The target was a putative pre-16S rRNA nuclease from Pseudomonadota.

Target sequence: MKLVMPETFLAFDFGTKYIGIAVGQAITQTATPLITLKARQGIPQWDQVQKIITEWEPHGLVVGLALQPDGSDSATSLKARQFGDSLRKRFKLPVHFVEERLTSVAASHILKQQHHYSKDTDSDAMAAAIILESFLNRTKEFSLHATPQSTV

Starting minibinder sequence: MMSVRERLRMAHRILMERVWNYARKHGKDNEEDQKLAYRIMRRINKIFSYLFQLEDILEEEKQ

The two are predicted to dock like this:
């Protein structure tokens, strides 16, 4: 039996004026809000994003998509995809997109019941934590479906 | 009744939130305090990741 290094992720609640950031781990399936960055038309100060990535050394990045009810892109989700592409190009890390609407309903209720933080907790950073916990729960479920077959 | 793994998850959330609240309160005006808080949070994450892995191993061995 062998202990392994944990996989750490950063998630982004993308907005054109504000981008919330959270950190989490696959093994614990928990996420913690970190900070909210100001953005101008969806463009953050990239040196601030670099500092957070350098601090946390994530294995992957997660970006929320505010899709329309029929699953098509909204104006905001198109910009979120551009933001995710910029993350991938700038930092050479995998980027995962997560649909926020399905994430926020169930995960928000659960996380608000389980968190003991002040009323002034940053809502954008908390939204990023909700997105990330939803992603981490899905990743575990995919692992349960994996079945290694005959290797010789 | 809460499993050991669920108790660990709750403890992990509480500790991370307490350090985060410290960083939010003090890091706005003191970048060094924010960096220290993030380092503590990383260490909590590392410790708890090993605790979760160990608990999973021990629970499986009881089966």
């Amino acid at each position: 039996m062998k202990l392994v290094m944990p996989e750490t992720f950063l998630a982004f609640d993308f907005g054109t004026k504000y981008i919330g950031i959270a950190v989490g781990q696959a093994i614990t399936q928990t996420a913690t809000p970190l900070i909210t960055l100001k953005a101008r038309q969806g463009i953050p100060q990239w040196d601030q994003v670099q500092k957070i990535i350098t601090e946390w050394e994530p294995h992957g990045l997660v970006v929320g998509l505010a899709l329309q009810p029929d699953g098509s892109d909204s104006a905001t989700s198109l910009k979120a995809r551009q933001f995710g592409d910029s993350l991938r190009k700038r930092f050479k890390l995998p980027v995962h997109f997560v649909e926020e609407r399905l994430t926020s309903v169930a995960a928000s209720h659960i996380l608000k019941q389980q968190h003991h933080y002040s009323k002034d907790t940053d809502s954008d950073a908390m939204a990023a934590a909700i997105i990330l916990e939803s992603f981490l729960n899905r990743t575990k479920e995919f692992s349960l479906h994996a079945t290694p077959q005959s290797t010789v | 009744m809460m499993s050991v793994r669920e108790r660990l998850r709750m403890a992990h959330r509480i500790l991370m939130e307490r350090v985060w609240n410290y960083a939010r309160k003090h890091g706005k005006d003191n970048e060094e305090d924010q960096k220290l808080a993030y380092r503590i949070m990383r260490r909590i994450n590392k410790i708890f990741s090993y605790l979760f892995q160990l608990e999973d191993i021990l629970e499986e061995e009881k089966q």

Nothing was measured in a laboratory: every structure and every effect described here is a computational prediction.

The first variant made the changes R5S and N21L in binder helix 1. R5 had hydrogen-bonded to the backbone of target I27 while lying near the like-charged target K140, and N21 had grazed target H116. The pair was predicted to leave binding about level with the incumbent, the best design so far, and was not kept. Neither new residue held a steady contact. Losing the hydrogen bond may have been offset by relief of charge repulsion.

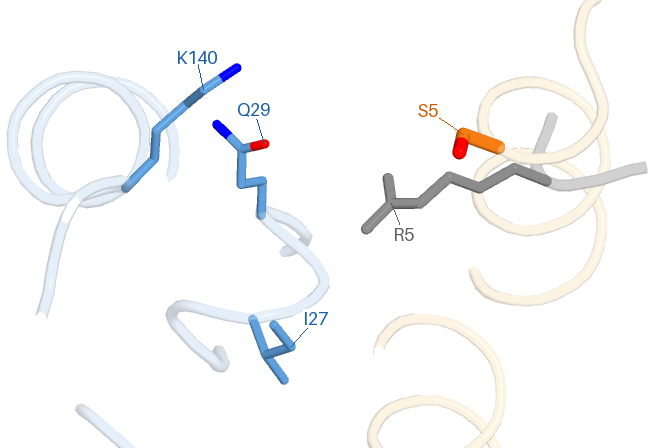
R5S beside target I27, Q29 and K140, with the old side chain gray, the new one orange and target residues blue. In every panel, a dashed line is a polar contact in that particular model; the text counts only contacts that most of the models share.

R42F and F52S altered helix 2. R42 had formed a salt bridge and a backbone hydrogen bond with target E55 and lain against target W56, while F52 had rested on target I27 and T28. Predicted binding strength was far lower than the incumbent's, and the variant was dropped. It could not be placed reliably on the target. Phenylalanine cannot replace arginine's polar bonds and serine offers little nonpolar surface, so either change could have been responsible.

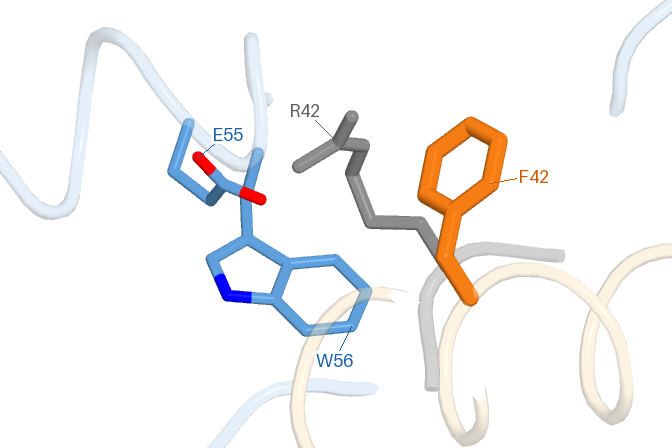
R42F with target E55 and W56.

The next variant combined R42Q, at the same site, with Y50R, replacing a tyrosine that lay against target L3. Its modelled interface was likely as good as the incumbent's, which stayed in place. Q42 hydrogen-bonded to both the side chain and backbone of target E55 and still met target W56, whereas R50 had no steady partner. Hydrogen bonding thus appeared sufficient at position 42, although a new salt bridge between binder E31 and target K51 may have compensated.

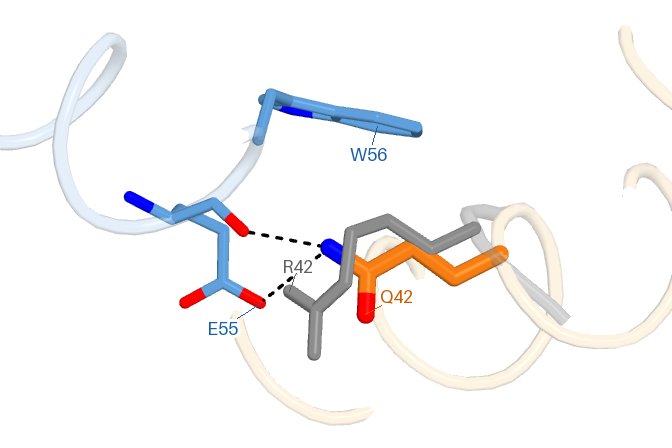
R42Q with target E55 and W56.

R13E, M16S and Y50A were introduced together. R13 had formed a salt bridge with target E133 and touched target T30, M16 had covered target T32, and Y50 had met target L3. The variant was predicted to bind far less strongly than the incumbent and was discarded. No dependable binding arrangement emerged. An acid facing target E133 and lost packing at position 16 were plausible causes, more so than Y50A, since the Y50 contact had already proved dispensable in the model.

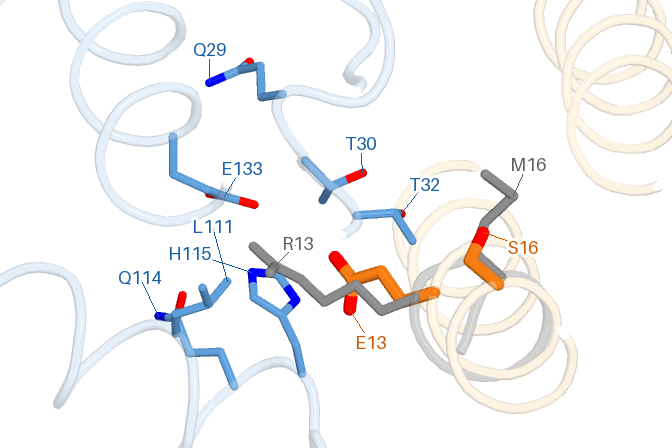
R13E and M16S, with target residues including T30, T32 and E133.

F48G and L54I replaced helix 2 residues that only brushed target T28 and L3, respectively. They were expected to leave the interaction essentially unchanged and were not retained. G48 remained marginally in touch with target T28, and I54 had no stable contact. The phenyl ring at position 48 apparently contributed little to the interface.

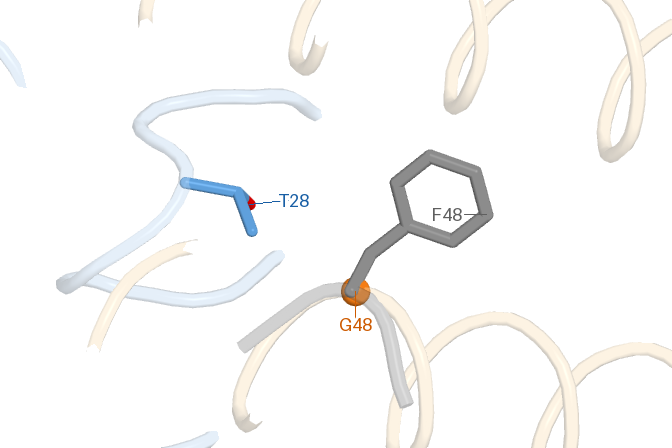
F48G with target T28.

Another variant paired E17K with N45Q. E17 had lightly touched target H115 and Y117, and N45 had lain against target Q25, with a backbone hydrogen bond between them. Computed binding strength seemed level with the incumbent's, so neither change was kept. K17 settled against target H115, while Q45 kept the packing on target Q25 without the hydrogen bond. Small gains and losses may have cancelled.

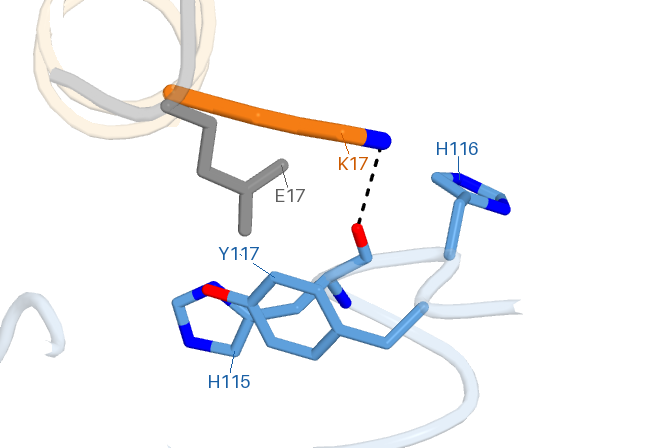
E17K with target H115, H116 and Y117.

H12N, N21Q and R42K spanned both helices. H12 had hydrogen-bonded to target T30, N21 had grazed target H116, and R42 had engaged target E55 and W56. The modelled interface was likely better than the incumbent's, and all three changes were carried forward. K42 preserved the salt bridge, the backbone hydrogen bond and the contact with target W56. N12 only skimmed target T28 and T30, Q21 stayed marginal, and binder L54 gained packing on target L3. These modest shifts did not clearly explain the improvement.

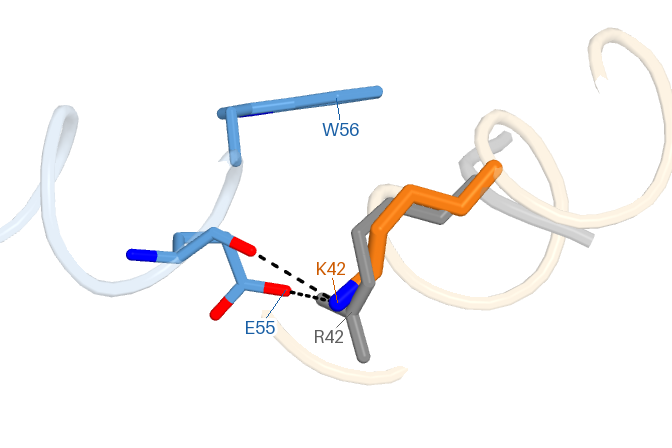
R42K with target E55 and W56.

R9H and M41I were made on this new incumbent. R9 had hydrogen-bonded to the backbones of target T28 and Q29, lain across target Q29 and T30, and formed a salt bridge with target E133. M41 had reached target T32, L34 and W56. The variant was predicted to bind much less strongly and was rejected. H9 lost the salt bridge and the bond to target Q29, while I41 touched only target W56. Both replacements were shorter, suggesting that reach mattered at one or both positions.

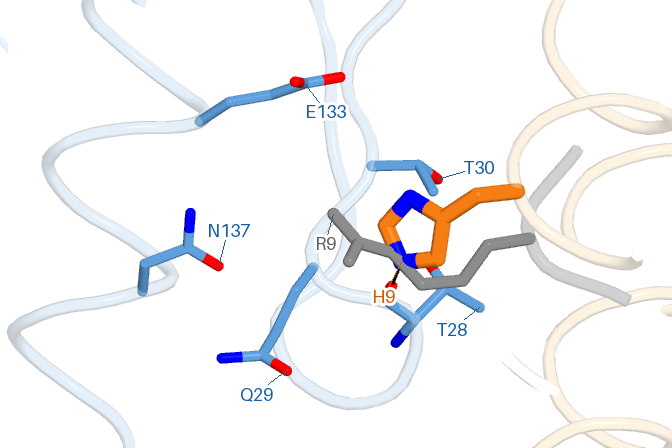
R9H with target T28, Q29, T30, E133 and N137.

N12G and R24K came next. N12 had been in slight contact with target T28 and T30, and R24 had both packed against target D122 and formed a salt bridge with it. The changes were predicted to weaken the interaction and were not adopted. G12 had no steady contact, and K24 kept the salt bridge but lost the packing. That loss, or glycine's tendency to loosen a helix, could have accounted for the decline.

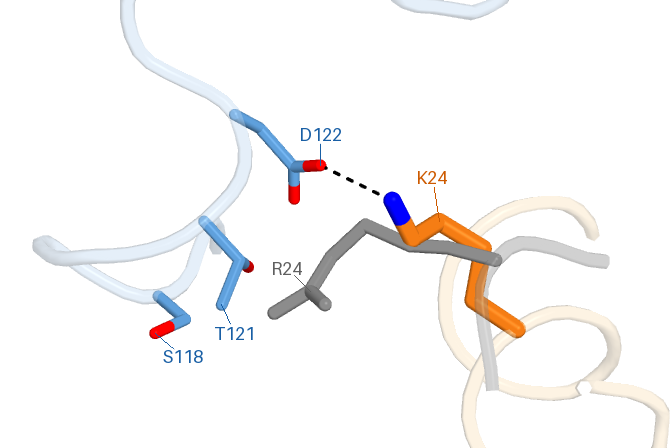
R24K with target S118, T121 and D122.

M10I and F48R replaced a methionine with no steady target contact and a phenylalanine that just reached target T28. Predicted binding strength fell far below the incumbent's, and the variant was abandoned. Its position on the target was uncertain, which the sparse original contacts did not explain. Because glycine had been tolerated at position 48, losing the ring was an unlikely cause. The added charge, or a β-branched isoleucine in helix 1, may have been disruptive.

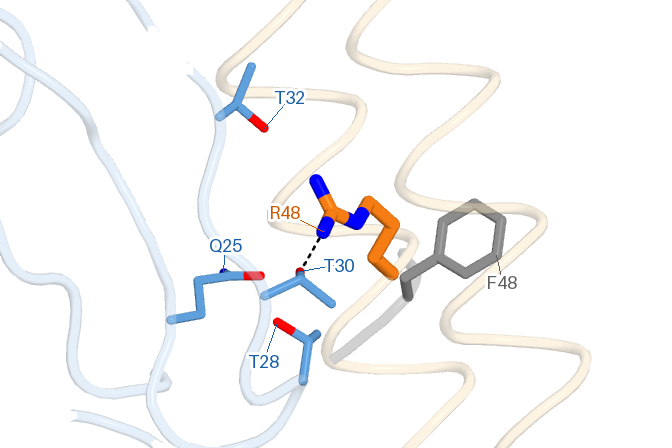
F48R with target Q25, T28, T30 and T32.

K42R restored the original arginine and was combined with Y50H. K42 had bonded to target E55 and rested on target W56, while Y50 had only brushed target V4 and M5 in the incumbent. The computed interface was likely equal to the incumbent's, which was retained. R42 resumed its earlier contacts and H50 met target L3, which binder L54 no longer packed against. The two basic residues seemed interchangeable, arguing against R42K as the sole source of the earlier gain.

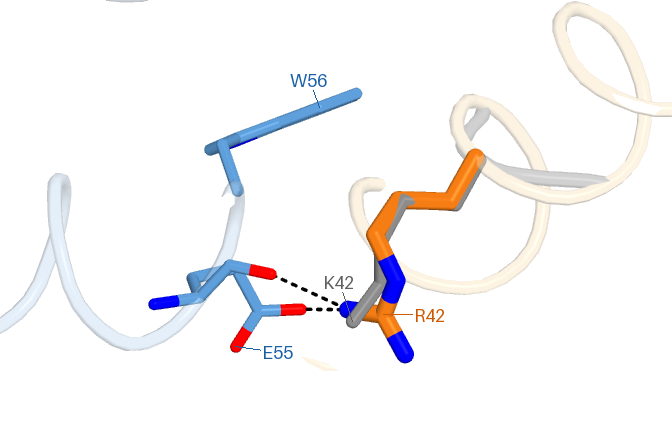
K42R with target E55 and W56.

E17L and I57K altered one position in each helix. In the incumbent, E17 had hydrogen-bonded to target H115 and the backbone of target H116, and I57 had grazed target L3. The variant was predicted to bind more strongly and became the incumbent. L17 gave up those polar bonds to pack against target P33, and K57 lay against target M1. A nonpolar side chain probably suited the proline ring on this target strand, although the two contributions were not separated.

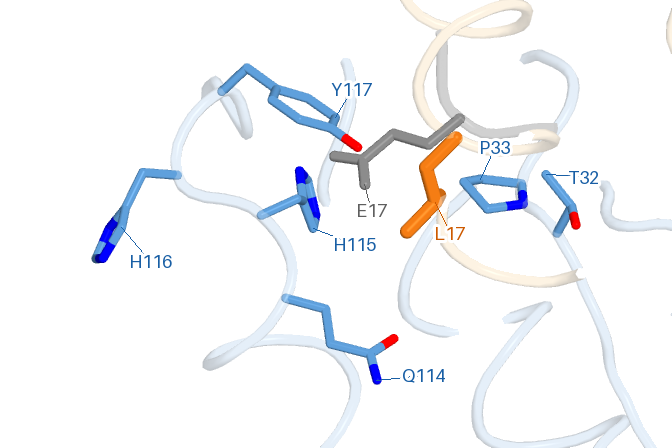
E17L with target residues including P33, H115 and H116.

Y38W and Q53I both fell in helix 2. Y38 had rested on target L34, E55 and W56, while Q53 had contacted target L3, V4 and I27 and hydrogen-bonded to the V4 backbone. The pair was expected to make little difference to binding and was not kept. The larger W38 additionally reached target I35 and I52, whereas I53 lost target V4. Wider aromatic packing may have balanced the lost hydrogen bond.

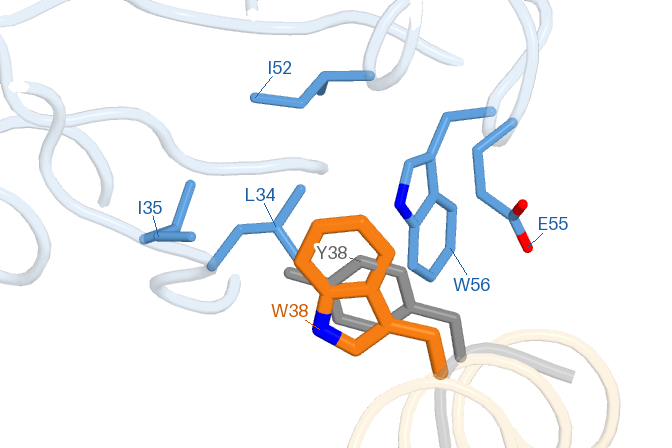
Y38W with target L34, I35, I52, E55 and W56.

R18L, Q21S and F52L formed the next variant. R18 had no steady partner, Q21 had lain against target Y117, and F52 had covered target I27 and T28. Modelled binding strength seemed level with the incumbent's, and the changes were set aside. L18 made no stable contact, while S21 and L52 kept their predecessors' partners. Position 52 therefore appeared not to need an aromatic ring, provided that it offered nonpolar bulk.

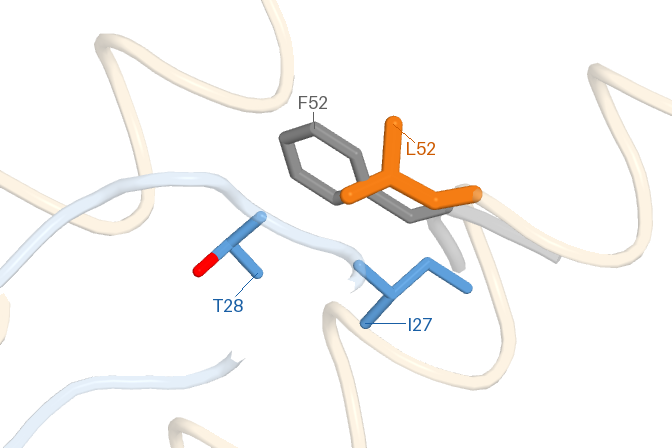
F52L with target I27 and T28.

I14Q and K46L replaced an isoleucine without steady target contact and a lysine that, in the incumbent, only skimmed target Q25. The predicted interface was likely better than the incumbent's, and both changes were carried forward. Q14 remained out of contact, but L46 packed against target M5 and P6. Leucine plausibly matched this nonpolar N-terminal loop better than lysine, though an indirect contribution from Q14 could not be excluded.

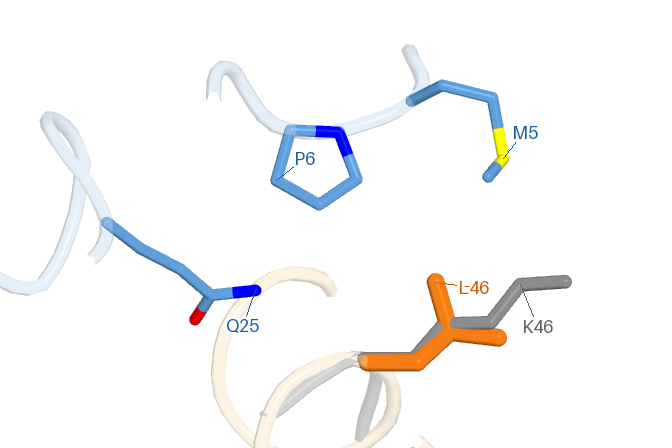
K46L with target M5, P6 and Q25.

Y50F and F52Y removed one ring hydroxyl and added another. Y50 had contacted target L3, and F52 target I27 and T28. The variant was predicted to bind about as strongly as the incumbent and did not replace it. F50 extended its packing to target M5, and Y52 kept the same partners, suggesting that neither hydroxyl mattered much.

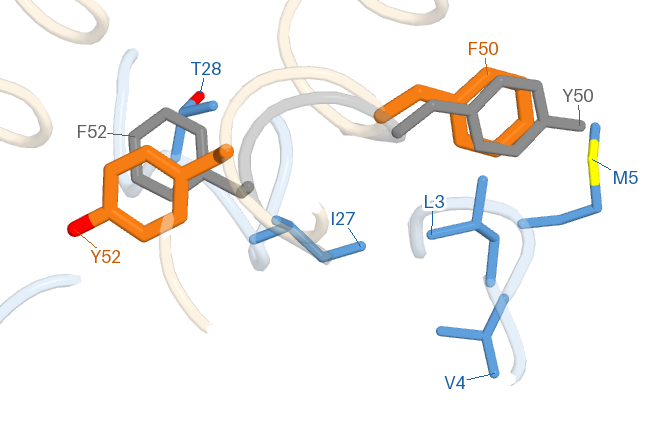
Y50F and F52Y with target L3, V4, M5, I27 and T28.

The best design overall carried H12N, I14Q, E17L, N21Q, R42K, K46L and I57K. It was predicted to bind far better than the starting design, with a confidently modelled interface.

Final sequence: MMSVRERLRMANRQLMLRVWQYARKHGKDNEEDQKLAYRIMKRINLIFSYLFQLEDKLEEEKQ

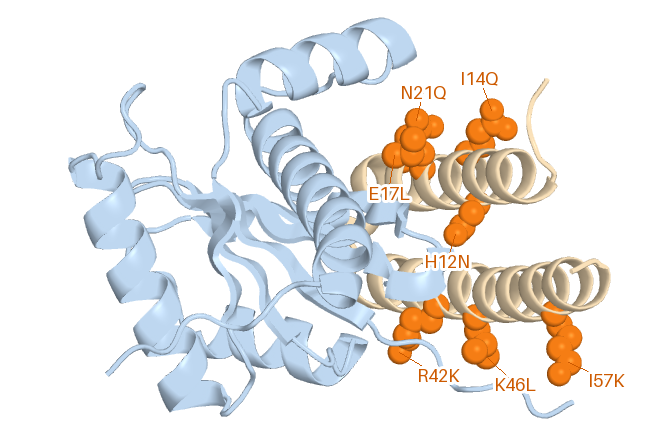
The whole final complex, with the target pale blue, the binder pale orange and side chains differing from the start shown as orange spheres.

On helix 1, the predictions favored long basic side chains facing the target's acids: R9 bonding to the backbone of target T28 and Q29, R13 at target E133, and R24 at target D122. Between them, nonpolar M16, L17 and W20 covered the target strand from T32 to L34, with N12 hydrogen-bonding to target T30. W20, which also bonded to that strand's backbone, was never varied.

On helix 2, they favored an aromatic residue at position 38 and methionine at 41 around target W56, and a hydrogen-bond donor (K, R or Q) at 42 for target E55. Position 52 suited a bulky, largely nonpolar residue (F, L or Y) against target I27 and T28. L46, Q53, L54 and K57 lined the target's N-terminal loop, while positions 21 and 50 accepted varied side chains.

The predictions argued against shortening the side chains at positions 9, 16, 24, 41 or, drastically, 52, and against an acid at 13, glycine at 12, phenylalanine at 42, or isoleucine at 10 with arginine at 48. Each of these warnings came from a variant with several changes, so none was established individually.